# Fitting an antibody Fv to a proline-bearing loop of ferredoxin

A proline, its nonpolar ring set just beyond a helix, marked the site on the target, ferredoxin. Nearby lay a loop rich in glycine and alanine, and the chain's C-terminal tail.

Target sequence: MATYKIIYDREACIGAGVCAAVADKVWVMNDDGKADLVGGKEENGKWVREIDESELEANKQAAEGCPAVVIEIVNKDTDEKVFPK

Starting Fv: VH: DVQLQESGPSLVKPSQTLSLTCSVTGDTSTYYIWSWIRKFPGNRLEYMGYVVITGSIYYNPSLKSRISITRDTSKNQYYLDLNSVTTEDTATYYCANNLGAYWGQGTLVTVSA VL: DIVLTQSPATLSVTPGNSVSLSCRASQSVSEALHWYQQKSHESPRLLIKYASELESGIPSRFRGRGRGTRFRLSINSVETEDFGMYFCQQTRTELFTFGGGTKLEIK

The two are predicted to dock like this:
Amino acid sequence: MATYKIIYDREACIGAGVCAAVADKVWVMNDDGKADLVGGKEENGKWVREIDESELEANKQAAEGCPAVVIEIVNKDTDEKVFPK
Amino acid sequence: DVQLQESGPSLVKPSQTLSLTCSVTGDTSTYYIWSWIRKFPGNRLEYMGYVVITGSIYYNPSLKSRISITRDTSKNQYYLDLNSVTTEDTATYYCANNLGAYWGQGTLVTVSA
Amino acid sequence: DIVLTQSPATLSVTPGNSVSLSCRASQSVSEALHWYQQKSHESPRLLIKYASELESGIPSRFRGRGRGTRFRLSINSVETEDFGMYFCQQTRTELFTFGGGTKLEIK
């Protein structure tokens, strides 16, 4: 069961590619030089996807690998922010 | 834990190239960005550029005509070359990882005739 | 370029009192704003990352807050080892920039 939500600001992505390098099941690089959130849906100008506990650590590393804060992670059950804290 | 150490000359003449090495030891598996930063007399910090683990390199536009950052992943070393230095390049030079989770000790480079 | 303006330039305080340092960004940096301490003859030391997250090993008397363009670093009950320079840094854009710093000195 999915327990976490990724919120991705694609317009702010600078294209460093760290997320695709560390979490390639969830992130791929697009031809325009920005990352895509695989299986994501666009909501209110950002891309959103659910992940389960098994993907959490890799996606925390992906979020920390882009210090611009274009990737946020929240606990879906509690609304508690996982990244940024 | 990670340790970073800068090495290179402490005195460089104007118009020469300043060359520094950052040597890294320890477990680097969670660090994605490797940076060069300098501190001028008067406590002003300047981010010179950085390399990400994907191989991409980003330079401060004010330095882009003179700066080169390279790496040797087999030696865990990162290199800074700054061409055509002037006395305005006198500063303490640091290497650091990610958001500065670890910094080298810094090396003072004086540019003087 | 994103300009970070720190104020005050110098802040004098008696140990035991609390202080608050300001960092203002010329445009929004979301939460991509970080705080560093640098004491004389030492390398910078990361205190707060992502506006409010305390770095491991940093005393809890340090607290960061803010989002967007206005950020503050608070030090509750300043200790003698806290005197030195404090810098904010943004990483929102490709060019990372630092503020001009605040000197925290003994009153």

All structures and binding effects here were computed rather than measured, and may be mistaken. Numbering runs sequentially along each chain, not by an antibody convention. Binder residues carry VH or VL, and all others belong to ferredoxin.

At the outset, the proline, Pro67, lay against VH Ile33, VL Tyr50 and VL Thr91, while VL Arg92 formed a salt bridge with Asp9. Each step altered the template, meaning the best design so far.

## Step 1: VL A32G

Given VL A32G, the model expected diminished binding. VL Ala32, in CDR-L1, had packed against Ala68, whereas glycine only grazed Val69, and VL Tyr50 left Pro67. The methyl group probably filled a small space that glycine could not.

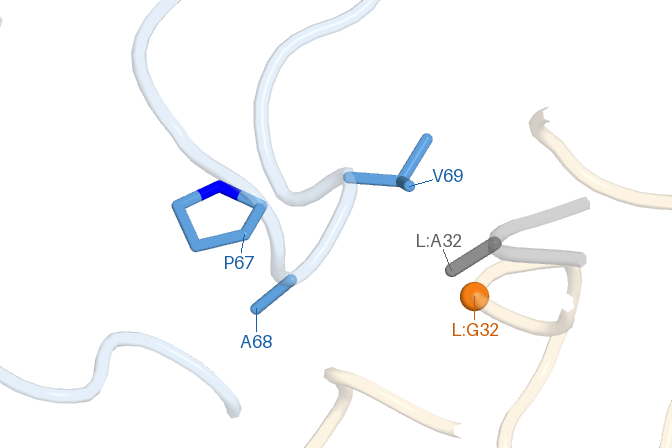
VL A32G beside Pro67, Ala68 and Val69, with the old side chain gray, the new one orange and target residues blue. Each close-up shows one of several predicted models, with close polar atoms joined by dashes; the discussion ignores those that don't recur across predictions.

## Step 2: VL E94D

Predicted binding after VL E94D was on par with that of the template, which was retained. Either acid at this CDR-L3 position merely brushed Ile14, so shortening the side chain apparently sacrificed little.

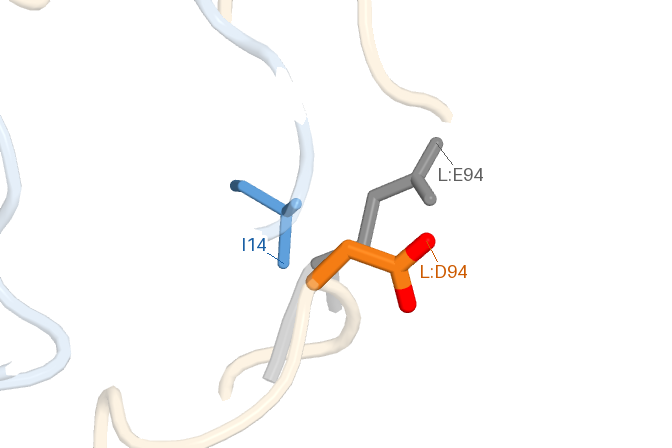
VL E94D beside Ile14.

## Step 3: VL T91E and E94I

Together, VL T91E and E94I pushed predicted binding downward. VL Thr91, in CDR-L3, had packed on Pro67 and hydrogen-bonded to its backbone, but glutamate made only a main-chain bond with Ala68. VL Ile94 gained packing on Ile14. Losing the hold on the proline may have outweighed that gain, though neither substitution was tested alone.

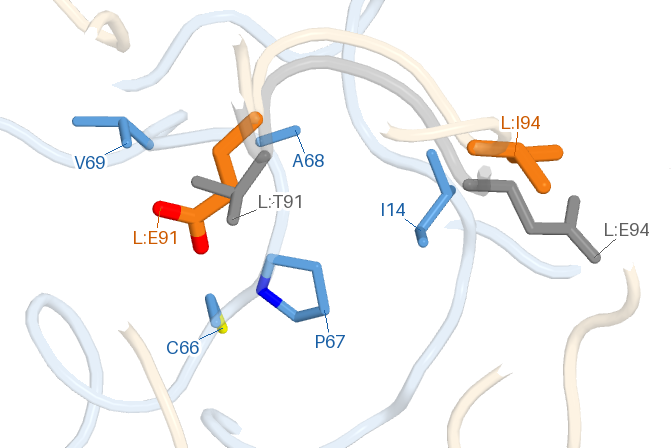
VL T91E and E94I near Ile14, Pro67 and Ala68.

## Step 4: VH I53F and VL R92I

With VH I53F and VL R92I, the model expected greatly diminished binding. The complex could not be placed reliably, leaving the new contacts unknown. VH Ile53 had only skimmed Val18 and Val22, while VL Arg92 had paired with Asp9 and hydrogen-bonded to the backbone of Ala68 and Val69. An isoleucine side chain can do neither, but the bulkier phenylalanine may also have contributed.

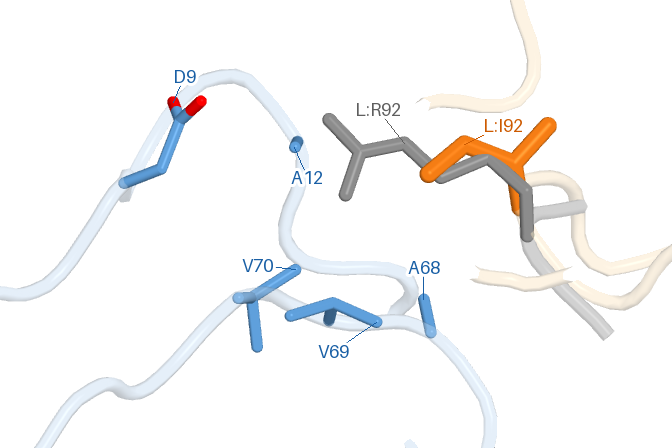
VL R92I near Asp9, Ala68 and Val69.

## Step 5: VH I33W

Modelled binding after VH I33W was better than that of the template, and this design replaced it. In CDR-H1, isoleucine had packed on Pro67 alone, whereas tryptophan also covered Gly65. A broad indole plausibly suited the surface formed by a proline ring and a glycine. VL Phe96 also settled against Pro67, and VH Val52 against Ala16.

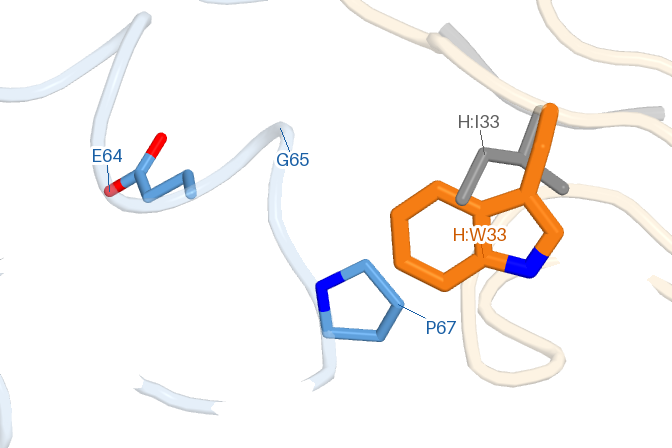
VH I33W beside Gly65 and Pro67.

## Step 6: VL E31Q and Y50H

The pair VL E31Q and Y50H moved predicted binding upward, and both were carried forward. VL Gln31 exchanged a salt bridge with Lys81 for a hydrogen bond and packed on Pro84. VL Tyr50, in CDR-L2, had touched Val69, Phe83 and Pro84, but histidine kept only Phe83, while VL Ala32 gained Val69. These contacts did not readily explain the improvement, and neither substitution could be credited separately.

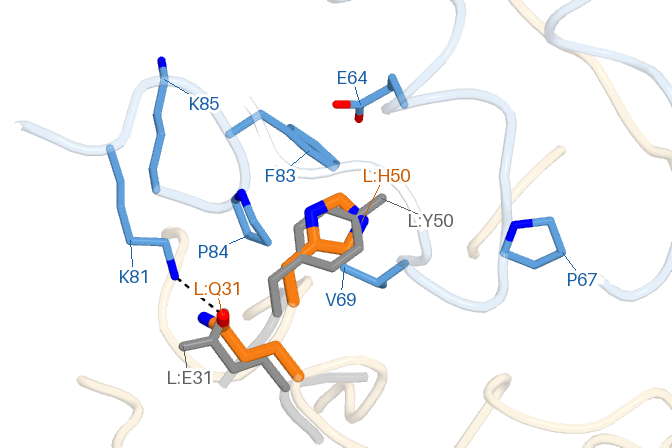
VL E31Q and Y50H near Val69, Lys81, Phe83 and Pro84.

## Step 7: VH Y32W

Given VH Y32W, the model expected essentially unaltered binding, and the template stood. The larger CDR-H1 ring kept Val18 and Gly65 but traded Val22 for Gln61, apparently an even exchange on this helical surface.

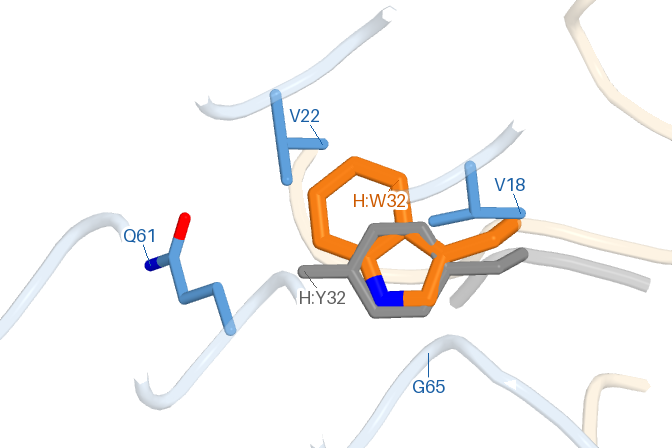
VH Y32W among Val18, Val22, Gln61 and Gly65.

## Step 8: VL A32F

Predicted binding after VL A32F was far worse than that of the template. Phenylalanine touched Val69 but lost Ala68. VL Thr91 gave up its packing and hydrogen bond at Pro67, and VL Ser52 its bond to the Lys85 backbone. Taken with the glycine result, this suggested room for a methyl group but not for a ring.

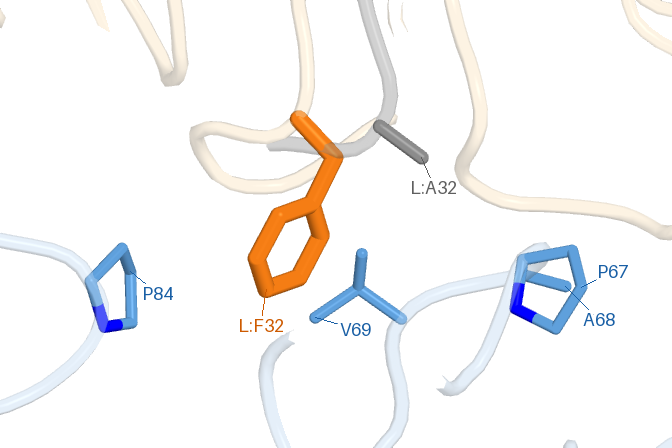
VL A32F near Pro67, Ala68 and Val69.

## Step 9: VH W33L

VH W33L drove predicted binding downward. Leucine lost Gly65 and scarcely reached Pro67, while VH Thr54 parted from Ala16 and Gly17. Both leucine and the original isoleucine had now ranked below tryptophan, implying that this position needed breadth as well as hydrophobicity.

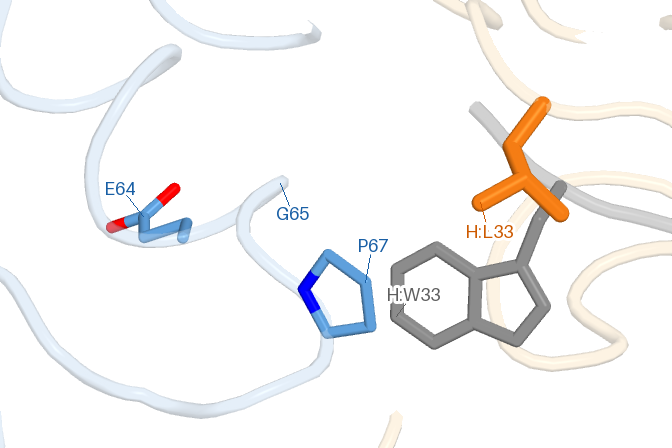
VH W33L beside Gly65 and Pro67.

## Step 10: VH Y32H

With VH Y32H, the model expected much the same binding, so tyrosine stayed. Histidine lost Val22 but preserved packing on Val18 and Gly65. The position seemed to tolerate aromatic rings of varied size.

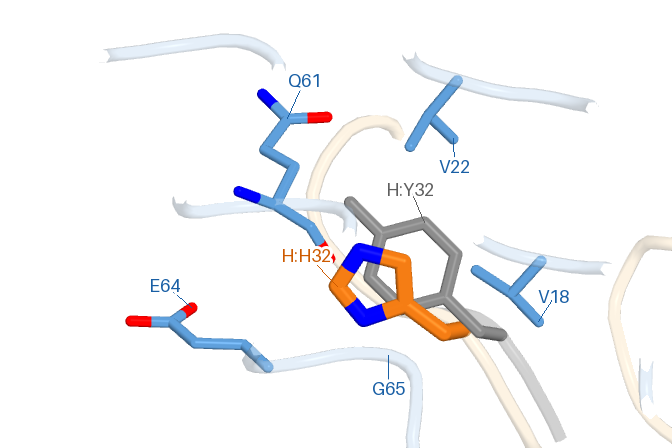
VH Y32H near Val18, Val22 and Gly65.

## Step 11: VL T93P

Modelled binding after VL T93P fell far below that of the template. Proline packed on Ile14, which threonine had hardly touched, but VL Arg92 lost its hydrogen bond to the Val69 backbone and VL Glu94 its packing on Ile14. Proline restricts the main chain and lacks an amide hydrogen, so it may have distorted CDR-L3.

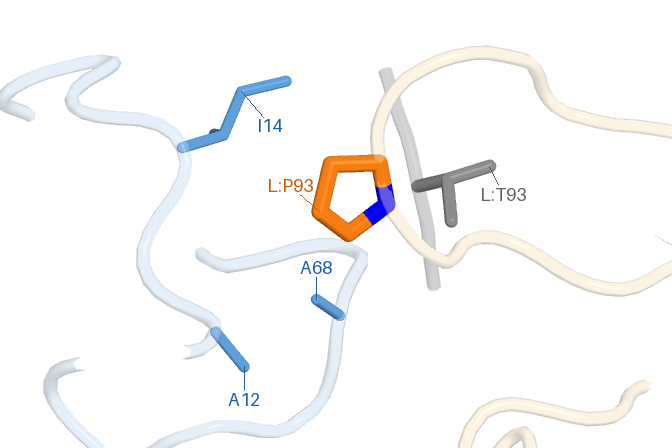
VL T93P near Ala12, Ile14 and Ala68.

## Step 12: VH S56R

VH S56R pushed predicted binding upward and entered the template. Serine, in CDR-H2, had made only glancing contact with Ala16, whereas arginine lay against Gly15 and hydrogen-bonded to its backbone. Glycine leaves the main chain accessible, which probably suited a long hydrogen-bond donor.

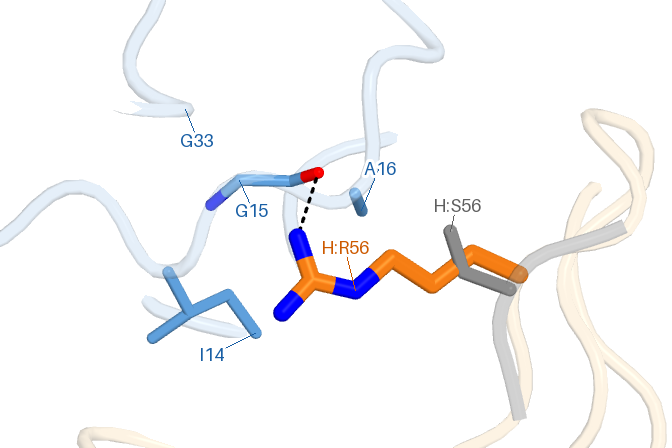
VH S56R beside Ile14, Gly15 and Ala16.

## Step 13: VH Y32W and T54I

Given VH Y32W and T54I, the model expected little change in binding, and neither was kept. VH Trp32 held Val18 and took Val22 in place of Gly65. VH Ile54 packed on Ala16 and Gly17 but lacked threonine's hydrogen bond to the Ala16 backbone. VH Arg56 shifted its bond to the Ile14 backbone, and VH Tyr58 bonded to that of Gly15, perhaps in compensation.

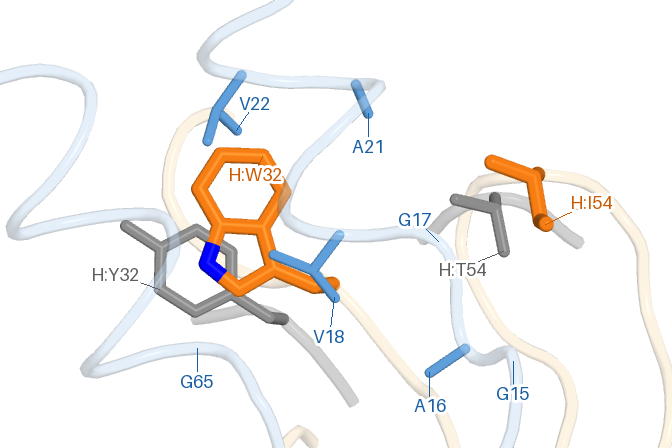
VH Y32W and T54I near Ala16, Gly17, Val18, Val22 and Gly65.

## Step 14: VL F96V

Predicted binding after VL F96V was worse than that of the template. The CDR-L3 phenylalanine had rested on Pro67, but valine made no lasting contact, and VL Thr91 lost its main-chain bond with Ala68. Valine was probably too short to reach the proline.

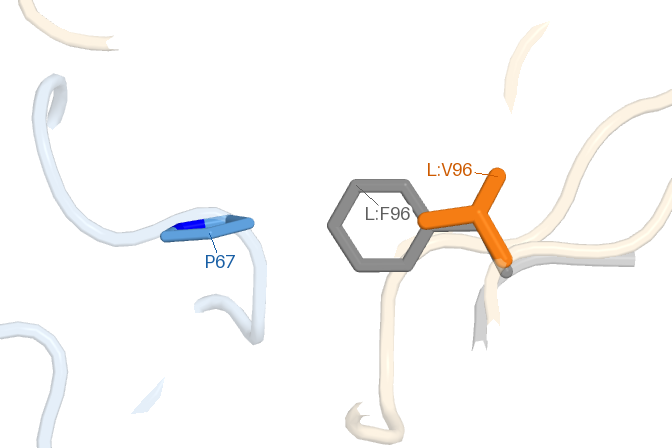
VL F96V near Pro67.

## Step 15: VH T54I

On its own, VH T54I moved predicted binding neither way appreciably, and threonine remained. Packing again replaced the hydrogen bond to Ala16, and VH Arg56 and VH Tyr58 rearranged as before, while VH Tyr32 and VH Trp33 lost Gly65. The gains and losses apparently balanced.

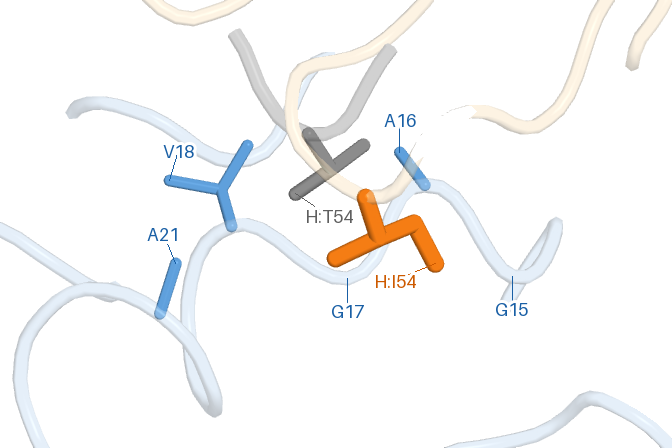
VH T54I beside Gly15, Ala16 and Gly17.

## Step 16: VL T91S

Given VL T91S, the model expected about the same binding, and the template was retained. Serine reproduced threonine's packing on Pro67, its bond to the Pro67 backbone and its main-chain bond with Ala68. A small hydroxyl-bearing side chain appeared sufficient.

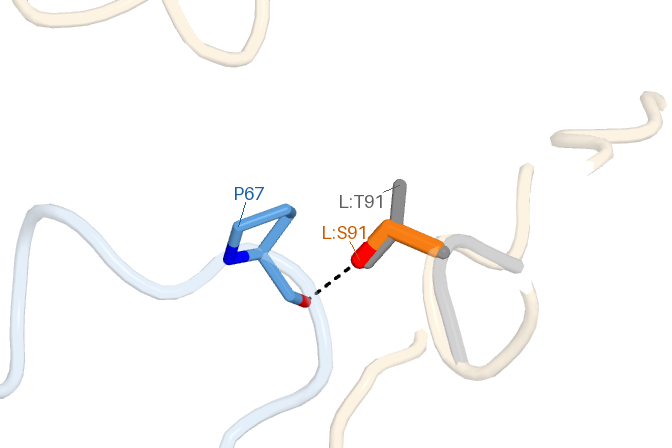
VL T91S beside Pro67.

## The resulting design

The best design combined VH I33W and S56R with VL E31Q and Y50H. Its predicted binding was far better than that of the starting Fv, and its interface was modelled with confidence.

Final Fv: VH: DVQLQESGPSLVKPSQTLSLTCSVTGDTSTYYWWSWIRKFPGNRLEYMGYVVITGRIYYNPSLKSRISITRDTSKNQYYLDLNSVTTEDTATYYCANNLGAYWGQGTLVTVSA VL: DIVLTQSPATLSVTPGNSVSLSCRASQSVSQALHWYQQKSHESPRLLIKHASELESGIPSRFRGRGRGTRFRLSINSVETEDFGMYFCQQTRTELFTFGGGTKLEIK

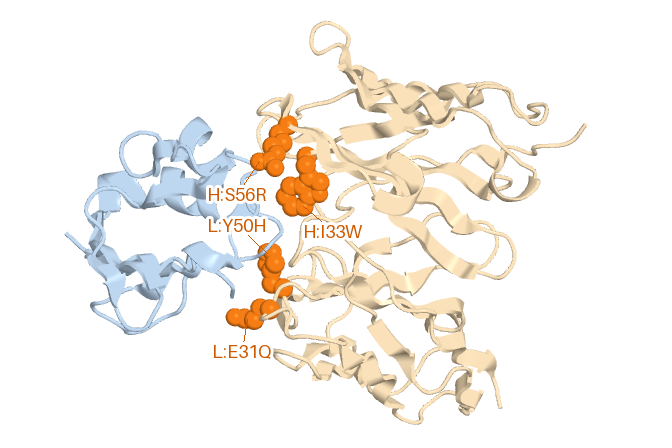
The whole final complex, with ferredoxin pale blue, the Fv pale orange and side chains that differ from the start as orange spheres.

## What ferredoxin asked of a binder

The predictions favored enclosing Pro67 with tryptophan at VH 33, phenylalanine at VL 96 and threonine or serine at VL 91, with alanine at VL 32 against Ala68 and Val69. They also favored arginine at VH 56, reaching the backbone around Gly15. VL Arg92 engaged Asp9 and the Ala68–Val69 backbone, although its contribution was never isolated. At the tail, VL Gln31 and VL His50 were favored as a pair.

There was latitude for different aromatics at VH 32, threonine or isoleucine at VH 54, and either acid at VL 94. The predictions argued against glycine or a bulky ring at VL 32, proline at VL 93, and smaller aliphatic replacements for the aromatic rings that met Pro67.